# Stepwise substitution of a minibinder against a phage tail assembly chaperone

The target was a tail assembly chaperone from an unclassified Caudoviricetes phage, possibly a single domain of it: MAFNVINMKHREAPDVWLHIKDENNEPMYADDKKKKPVRIKFKSIHGDVFRKAFLKMQVRLSRLKEGKQKEYEELAKEESELDFEKVEQDIMNVFMQSEDLAIDFITEMAIDWEGFFDENGKPLEFEPDILHYAVSQIENYHLKNQIREAFKDAEAFTIA

The starting design was a three-helix minibinder: MEEKKFENLTQEELIELLEELRELYDSGKIKKARSFAPFILEIVVQSFSGSWASDEFKKIFKK

The target site was mostly helical, mixing hydrophobic and charged side chains, and included a loop from Glu78 to Leu82. All structures and changes in binding were computed, and none was checked by measurement. Each step was compared with the template, the best design up to that point. The first template, the starting design, could not be placed reliably on the target.

## 1. Leu21→Tyr and Arg22→Leu

With Leu21→Tyr and Arg22→Leu in helix 1, the variant was predicted to bind more weakly than the template. Neither design had a dependable binding mode, so contacts could not explain the drop. Both substitutions were discarded.

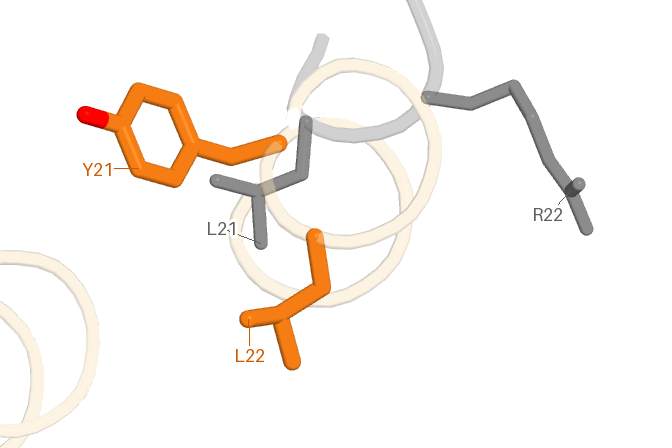
Leu21→Tyr and Arg22→Leu, with the old binder overlaid on the new pose, old side chains gray and new ones orange; target residues, blue in the close-ups, are too distant to appear. Dashes in these pictures mark polar contacts in a single prediction; the text counts only contacts that most of the models share.

## 2. Gln11→Ile

With Gln11→Ile in helix 1, the binder likely ranked alongside the template. The model now placed Ile11 against target Met92, Phe95 and Ile138. These hydrophobic partners suit isoleucine, but they brought no predicted gain, and Gln11 was retained.

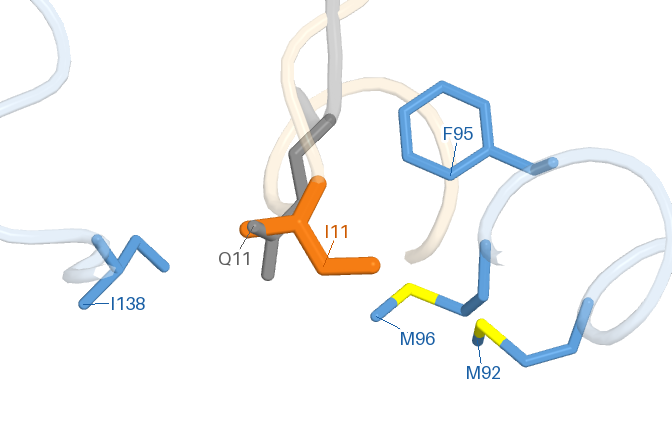
Gln11→Ile with target Met92, Phe95, Met96 and Ile138.

## 3. Lys31→Arg, Lys32→Leu and Phe57→Lys

With Lys31→Arg and Lys32→Leu in helix 2 and Phe57→Lys in helix 3, the target was predicted to be engaged about as well as before. Placement remained uncertain, so the result said little about these positions. The template was unchanged.

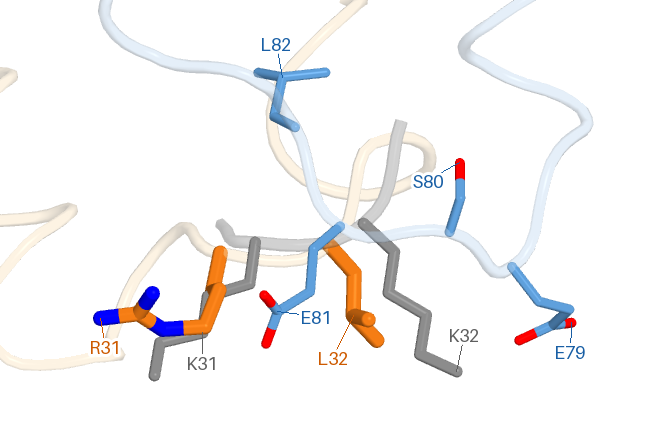
Lys31→Arg and Lys32→Leu with target Glu79, Ser80, Glu81 and Leu82.

## 4. Asn8→Asp, Ala33→Lys and Lys63→Ser

Once Asn8→Asp and Lys63→Ser, both in loops, and Ala33→Lys in helix 2 were introduced, predicted affinity was lower. Each altered a charge, but no reliable interface was available to account for the loss. None was kept.

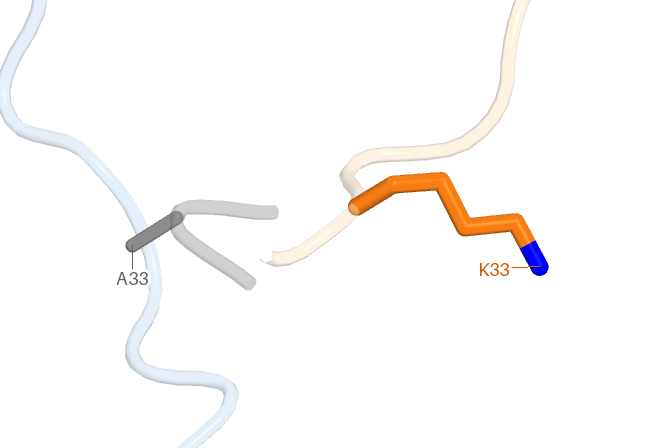
Ala33→Lys, with the old binder overlaid on the new pose and no target residue close enough to draw.

## 5. Leu18→Met, Arg34→Leu and Val44→Gln

Leu18→Met in helix 1, with Arg34→Leu and Val44→Gln in helix 2, gave a binder predicted to be about as effective as the template. It too lacked a settled position on the target, and the set was dropped.

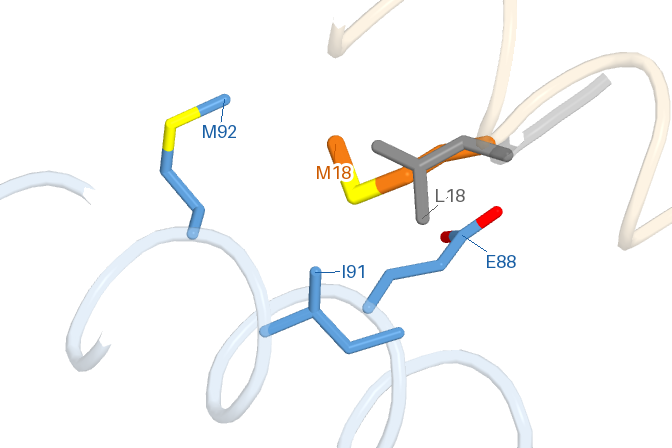
Leu18→Met with target Glu88, Ile91 and Met92.

## 6. Arg22→Lys, Lys32→Glu and Trp52→Phe

With Arg22→Lys in helix 1 and Lys32→Glu and Trp52→Phe in helix 2, the binder likely ranked below the template. The set included a charge reversal and a smaller aromatic ring, but no trustworthy contacts pointed to a cause. It was discarded.

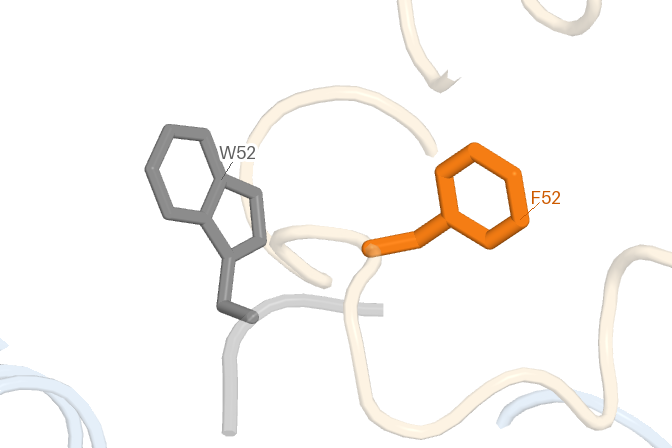
Trp52→Phe, with the old binder overlaid on the new pose and no target residue in range.

## 7. Arg34→Lys and Val44→Ile

With Arg34→Lys and Val44→Ile in helix 2, the target was predicted to be engaged better than by the template. A defined binding mode emerged. Lys34 lay against target Ala76, formed a salt bridge with Glu79 and shared a backbone hydrogen bond with Glu78. Ile44 rested on target Lys68, Tyr72 and Val94.

Lysine suited the acidic loop, although arginine carries the same charge, and isoleucine's extra carbon may have filled space that valine left open. Their contributions could not be separated, and both entered the template.

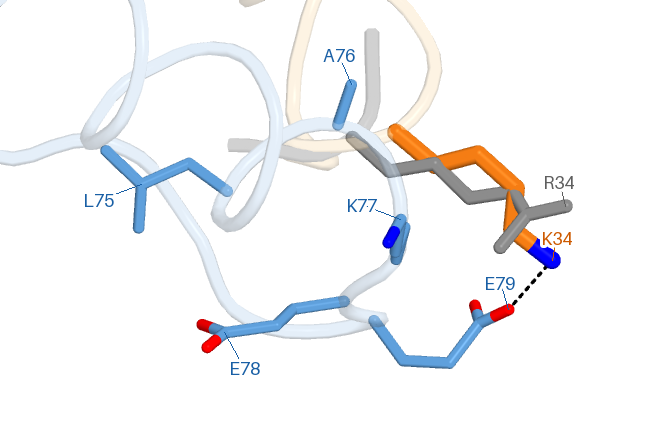
Arg34→Lys with target Leu75, Ala76, Lys77, Glu78 and Glu79.

## 8. Ile30→Thr, Pro38→Leu and Leu41→His

Once Ile30→Thr, Pro38→Leu and Leu41→His were in helix 2, predicted affinity was higher. The binder shifted on the target. Pro38 had touched target Ala76, whereas Leu38 met Gln69 and Tyr72. Leu41 had touched target Gln69, whereas His41 lay among Lys68, Tyr72, Ile91 and Val94. Thr30 only grazed target Ser80 and Leu82, and Ile30 had made no consistent contact.

Elsewhere, binder Asn8 and Leu9 reached target Arg148 and Phe95, respectively, and Lys34 hydrogen-bonded to the backbone of target Leu75. Binder Gln11, Leu14 and Tyr25 each lost an interaction. Removing proline may have steadied the helix, and a polar ring plausibly suited the mixed surface around position 41. All three substitutions were adopted together.

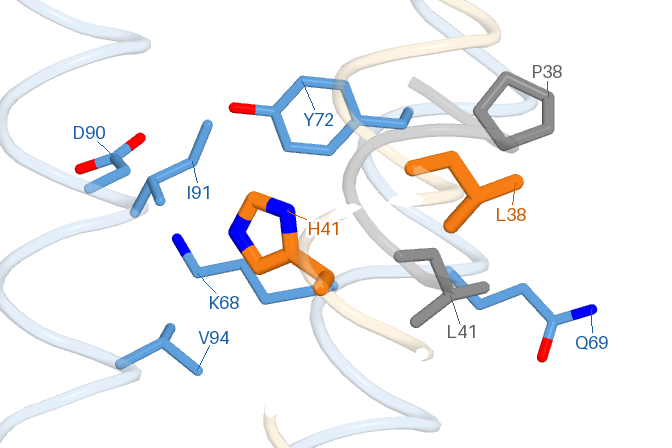
Pro38→Leu and Leu41→His with target Lys68, Gln69, Tyr72, Asp90, Ile91 and Val94, the old binder overlaid on the new pose.

## 9. Ile40→His

As a variant of the template, Ile40→His in helix 2 was predicted to be a far weaker binder. Ile40 had rested on target Ile91, and with histidine the binder could no longer be placed reliably. A polar ring probably fitted this aliphatic contact poorly, so Ile40 stayed.

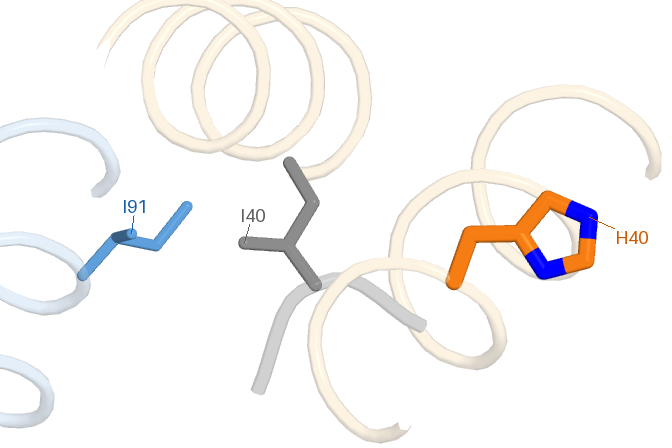
Ile40→His with target Ile91, the variant overlaid on the earlier design's pose.

## 10. Ser49→Ile

With Ser49→Ile in helix 2, the binder likely ranked above the template. Ser49 had made a hydrogen bond involving backbone with target Gln58, whereas Ile49 packed against Gln58 and Leu61. Binder Ser54 also reached target Lys152, and binder Phe61 reached target Leu55. Covering nonpolar surface apparently outweighed the lost hydrogen bond, and Ile49 was carried forward.

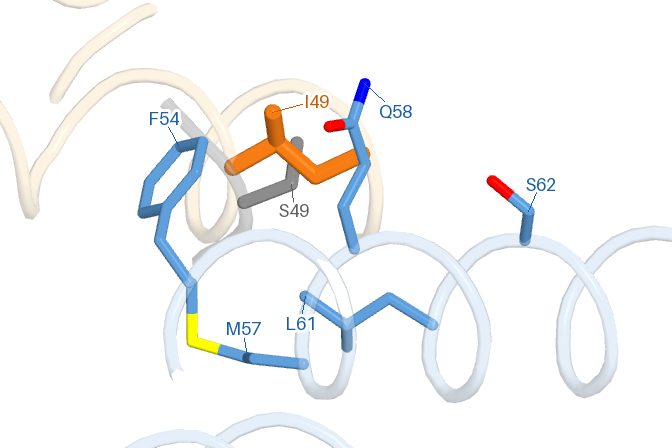
Ser49→Ile with target Phe54, Met57, Gln58, Leu61 and Ser62.

## 11. Leu9→Ile, Tyr25→His and Phe48→Thr

With Leu9→Ile in a loop, Tyr25→His in helix 1 and Phe48→Thr in helix 2, the target was predicted to be engaged better. Yet each new residue touched less of it. Ile9 only brushed target Phe95, on which Leu9 had rested. His25 kept target Phe84 but lost Leu82, and Thr48 kept target Leu61 and Ser98 but lost Phe95 and Glu99.

Meanwhile, binder Leu38 gained target Lys68, and binder Glu42 hydrogen-bonded to target Gln69. Less bulk may have let helix 2 seat more closely, although no substitution was tested alone. All three joined the template.

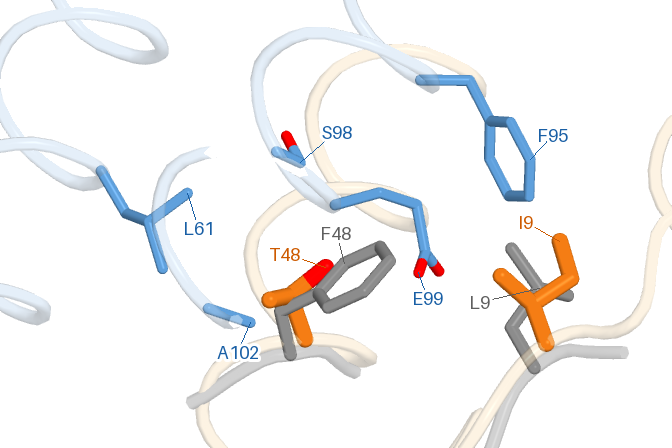
Phe48→Thr and Leu9→Ile with target Leu61, Phe95, Ser98, Glu99 and Ala102.

## 12. Trp52→Phe

Once Trp52→Phe alone was made in helix 2, predicted affinity was lower. Trp52 had occupied a largely hydrophobic pocket formed by target Ala102, Phe105, Ile106, Lys144, Ile147, Arg148 and Phe151. Phe52 lost Lys144 and Ile147 and picked up target Phe54 and Met57.

The contacts gained in step 11 also disappeared, although others formed, including a salt bridge from binder Glu42 to target Lys65. The smaller ring probably filled the pocket less well, and Trp52 was retained.

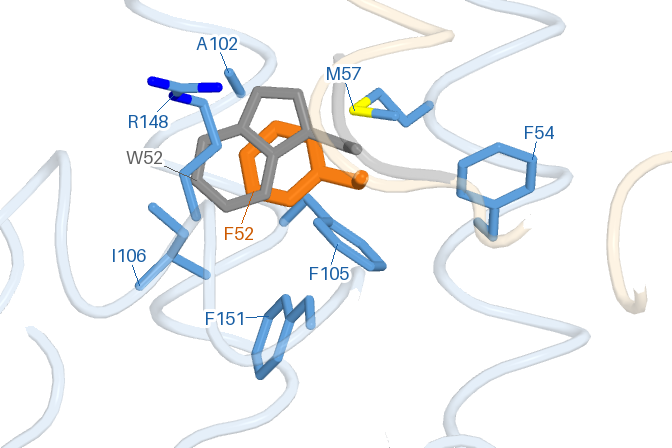
Trp52→Phe with target Phe54, Met57, Ala102, Phe105, Ile106, Arg148 and Phe151.

## 13. Phe61→Asp

Phe61→Asp in helix 3 gave a binder predicted to be about as effective as the template. By this stage binder Phe61 held no persistent contact with the target, nor did Asp61, which probably explains why so large a chemical change was tolerated. It was not adopted.

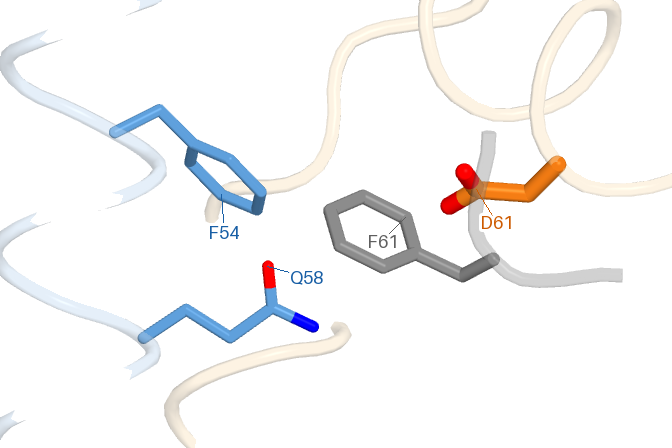
Binder Phe61→Asp with target Phe54 and Gln58.

## 14. Trp52→Glu and Phe57→Gln

With Trp52→Glu in helix 2 and Phe57→Gln in helix 3, the binder likely ranked far below the template. Glu52 made no lasting contact with the pocket that tryptophan had filled. Binder Phe57 had lain against target Phe50, Arg51 and Phe54, whereas Gln57 touched only Leu55.

The binder shifted, and new contacts from its Asn8, Thr10 and Leu14 did not compensate. Stripping aromatic rings from two hydrophobic patches was the likely cause, though the share of each was unknown. Both substitutions were rejected.

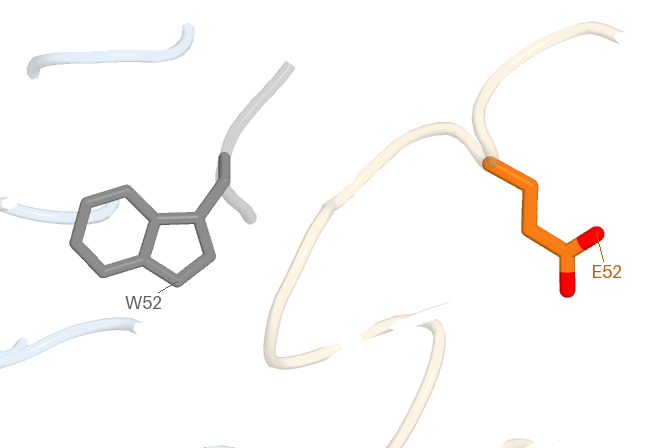
Trp52→Glu, with the old binder overlaid on the new pose and no target residue near enough to show.

## 15. Leu38→Phe

With Leu38→Phe in helix 2, the target was predicted to be engaged about as well as by the template. Phe38 kept leucine's contacts with target Lys68, Gln69 and Tyr72 and added Lys65, but binder Glu42 lost its hydrogen bond to Gln69. These effects may have cancelled, and Leu38 remained.

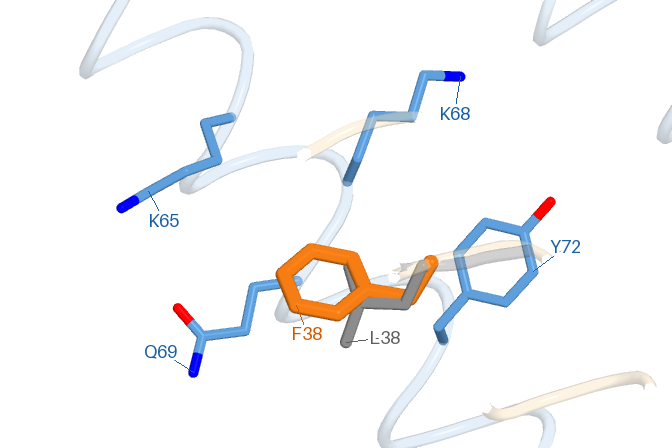
Leu38→Phe with target Lys65, Lys68, Gln69 and Tyr72.

## 16. Leu38→Ile, Ile40→Tyr and Phe61→Ser

Once Leu38→Ile and Ile40→Tyr were in helix 2 and Phe61→Ser in helix 3, predicted affinity was far lower. Ile38 kept target Tyr72 but exchanged Lys68 and Gln69 for Glu73. Tyr40 still touched target Ile91, and Ser61, like Phe61, held no regular contact. Binder His41 lost target Asp90, while helix 1 gained contacts, including a salt bridge from binder Arg22 to target Glu88.

The contacts did not readily explain so large a loss. Steps 9 and 13 made the ring at position 40 a likelier cause than Ser61, but Ile38 could not be excluded. The set was discarded.

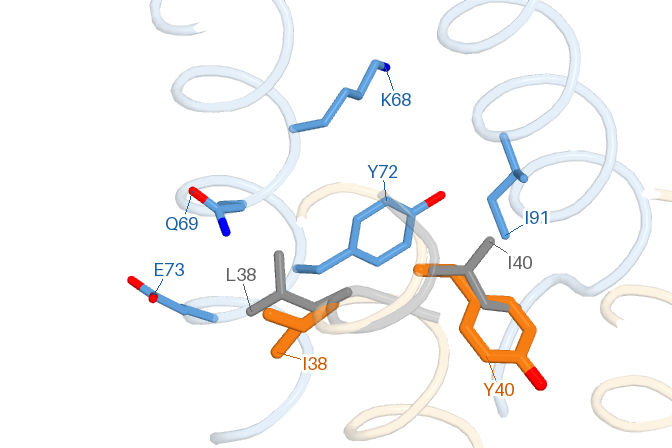
Leu38→Ile and Ile40→Tyr with target Lys68, Gln69, Tyr72, Glu73 and Ile91.

## Final design and requirements of the target

The best design was the template from step 11: MEEKKFENITQEELIELLEELRELHDSGKTKKAKSFALFIHEIIVQSTIGSWASDEFKKIFKK

It carried Leu9→Ile, Tyr25→His, Ile30→Thr, Arg34→Lys, Pro38→Leu, Leu41→His, Val44→Ile, Phe48→Thr and Ser49→Ile. It was predicted to bind far better than the starting design, through a confidently modelled interface.

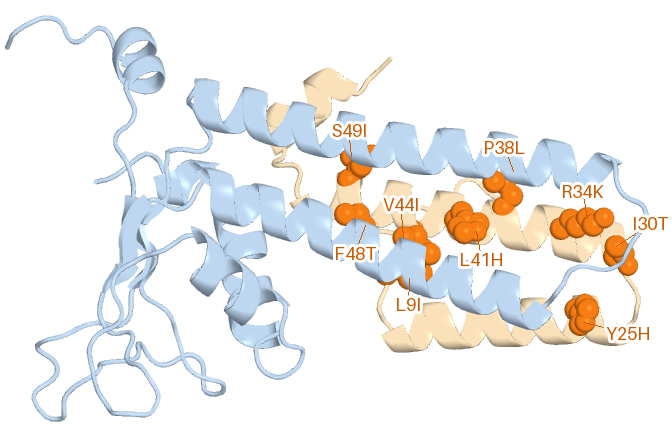
The final complex, with the target pale blue, the binder pale orange and side chains that differ from the start as orange spheres.

The predictions favored an interface carried by binder helix 2. Single substitutions supported tryptophan at position 52 in the pocket around target Phe105 and Phe151, isoleucine at 40 against target Ile91, and isoleucine at 49 against target Leu61. Leucine and phenylalanine served about equally at position 38, beside target Tyr72.

Grouped substitutions favored Lys34, whose final hydrogen bonds went to the backbone of target Leu75, Glu78 and Ser80. They also favored His41 beside target Tyr72, hydrophobic Ile44 on target Val94 and Phe95, and a small Thr48 near target Ser98. On the flanks, binder Phe57 covered target Phe50 and Phe54, while Leu21, Arg22 and His25 in helix 1 surrounded target Phe84.

The predictions disfavored a smaller ring at position 52, polar replacements for Trp52 and Phe57 together, and histidine, or possibly any bulky polar ring, at position 40. Extra contacts did not by themselves improve predicted binding.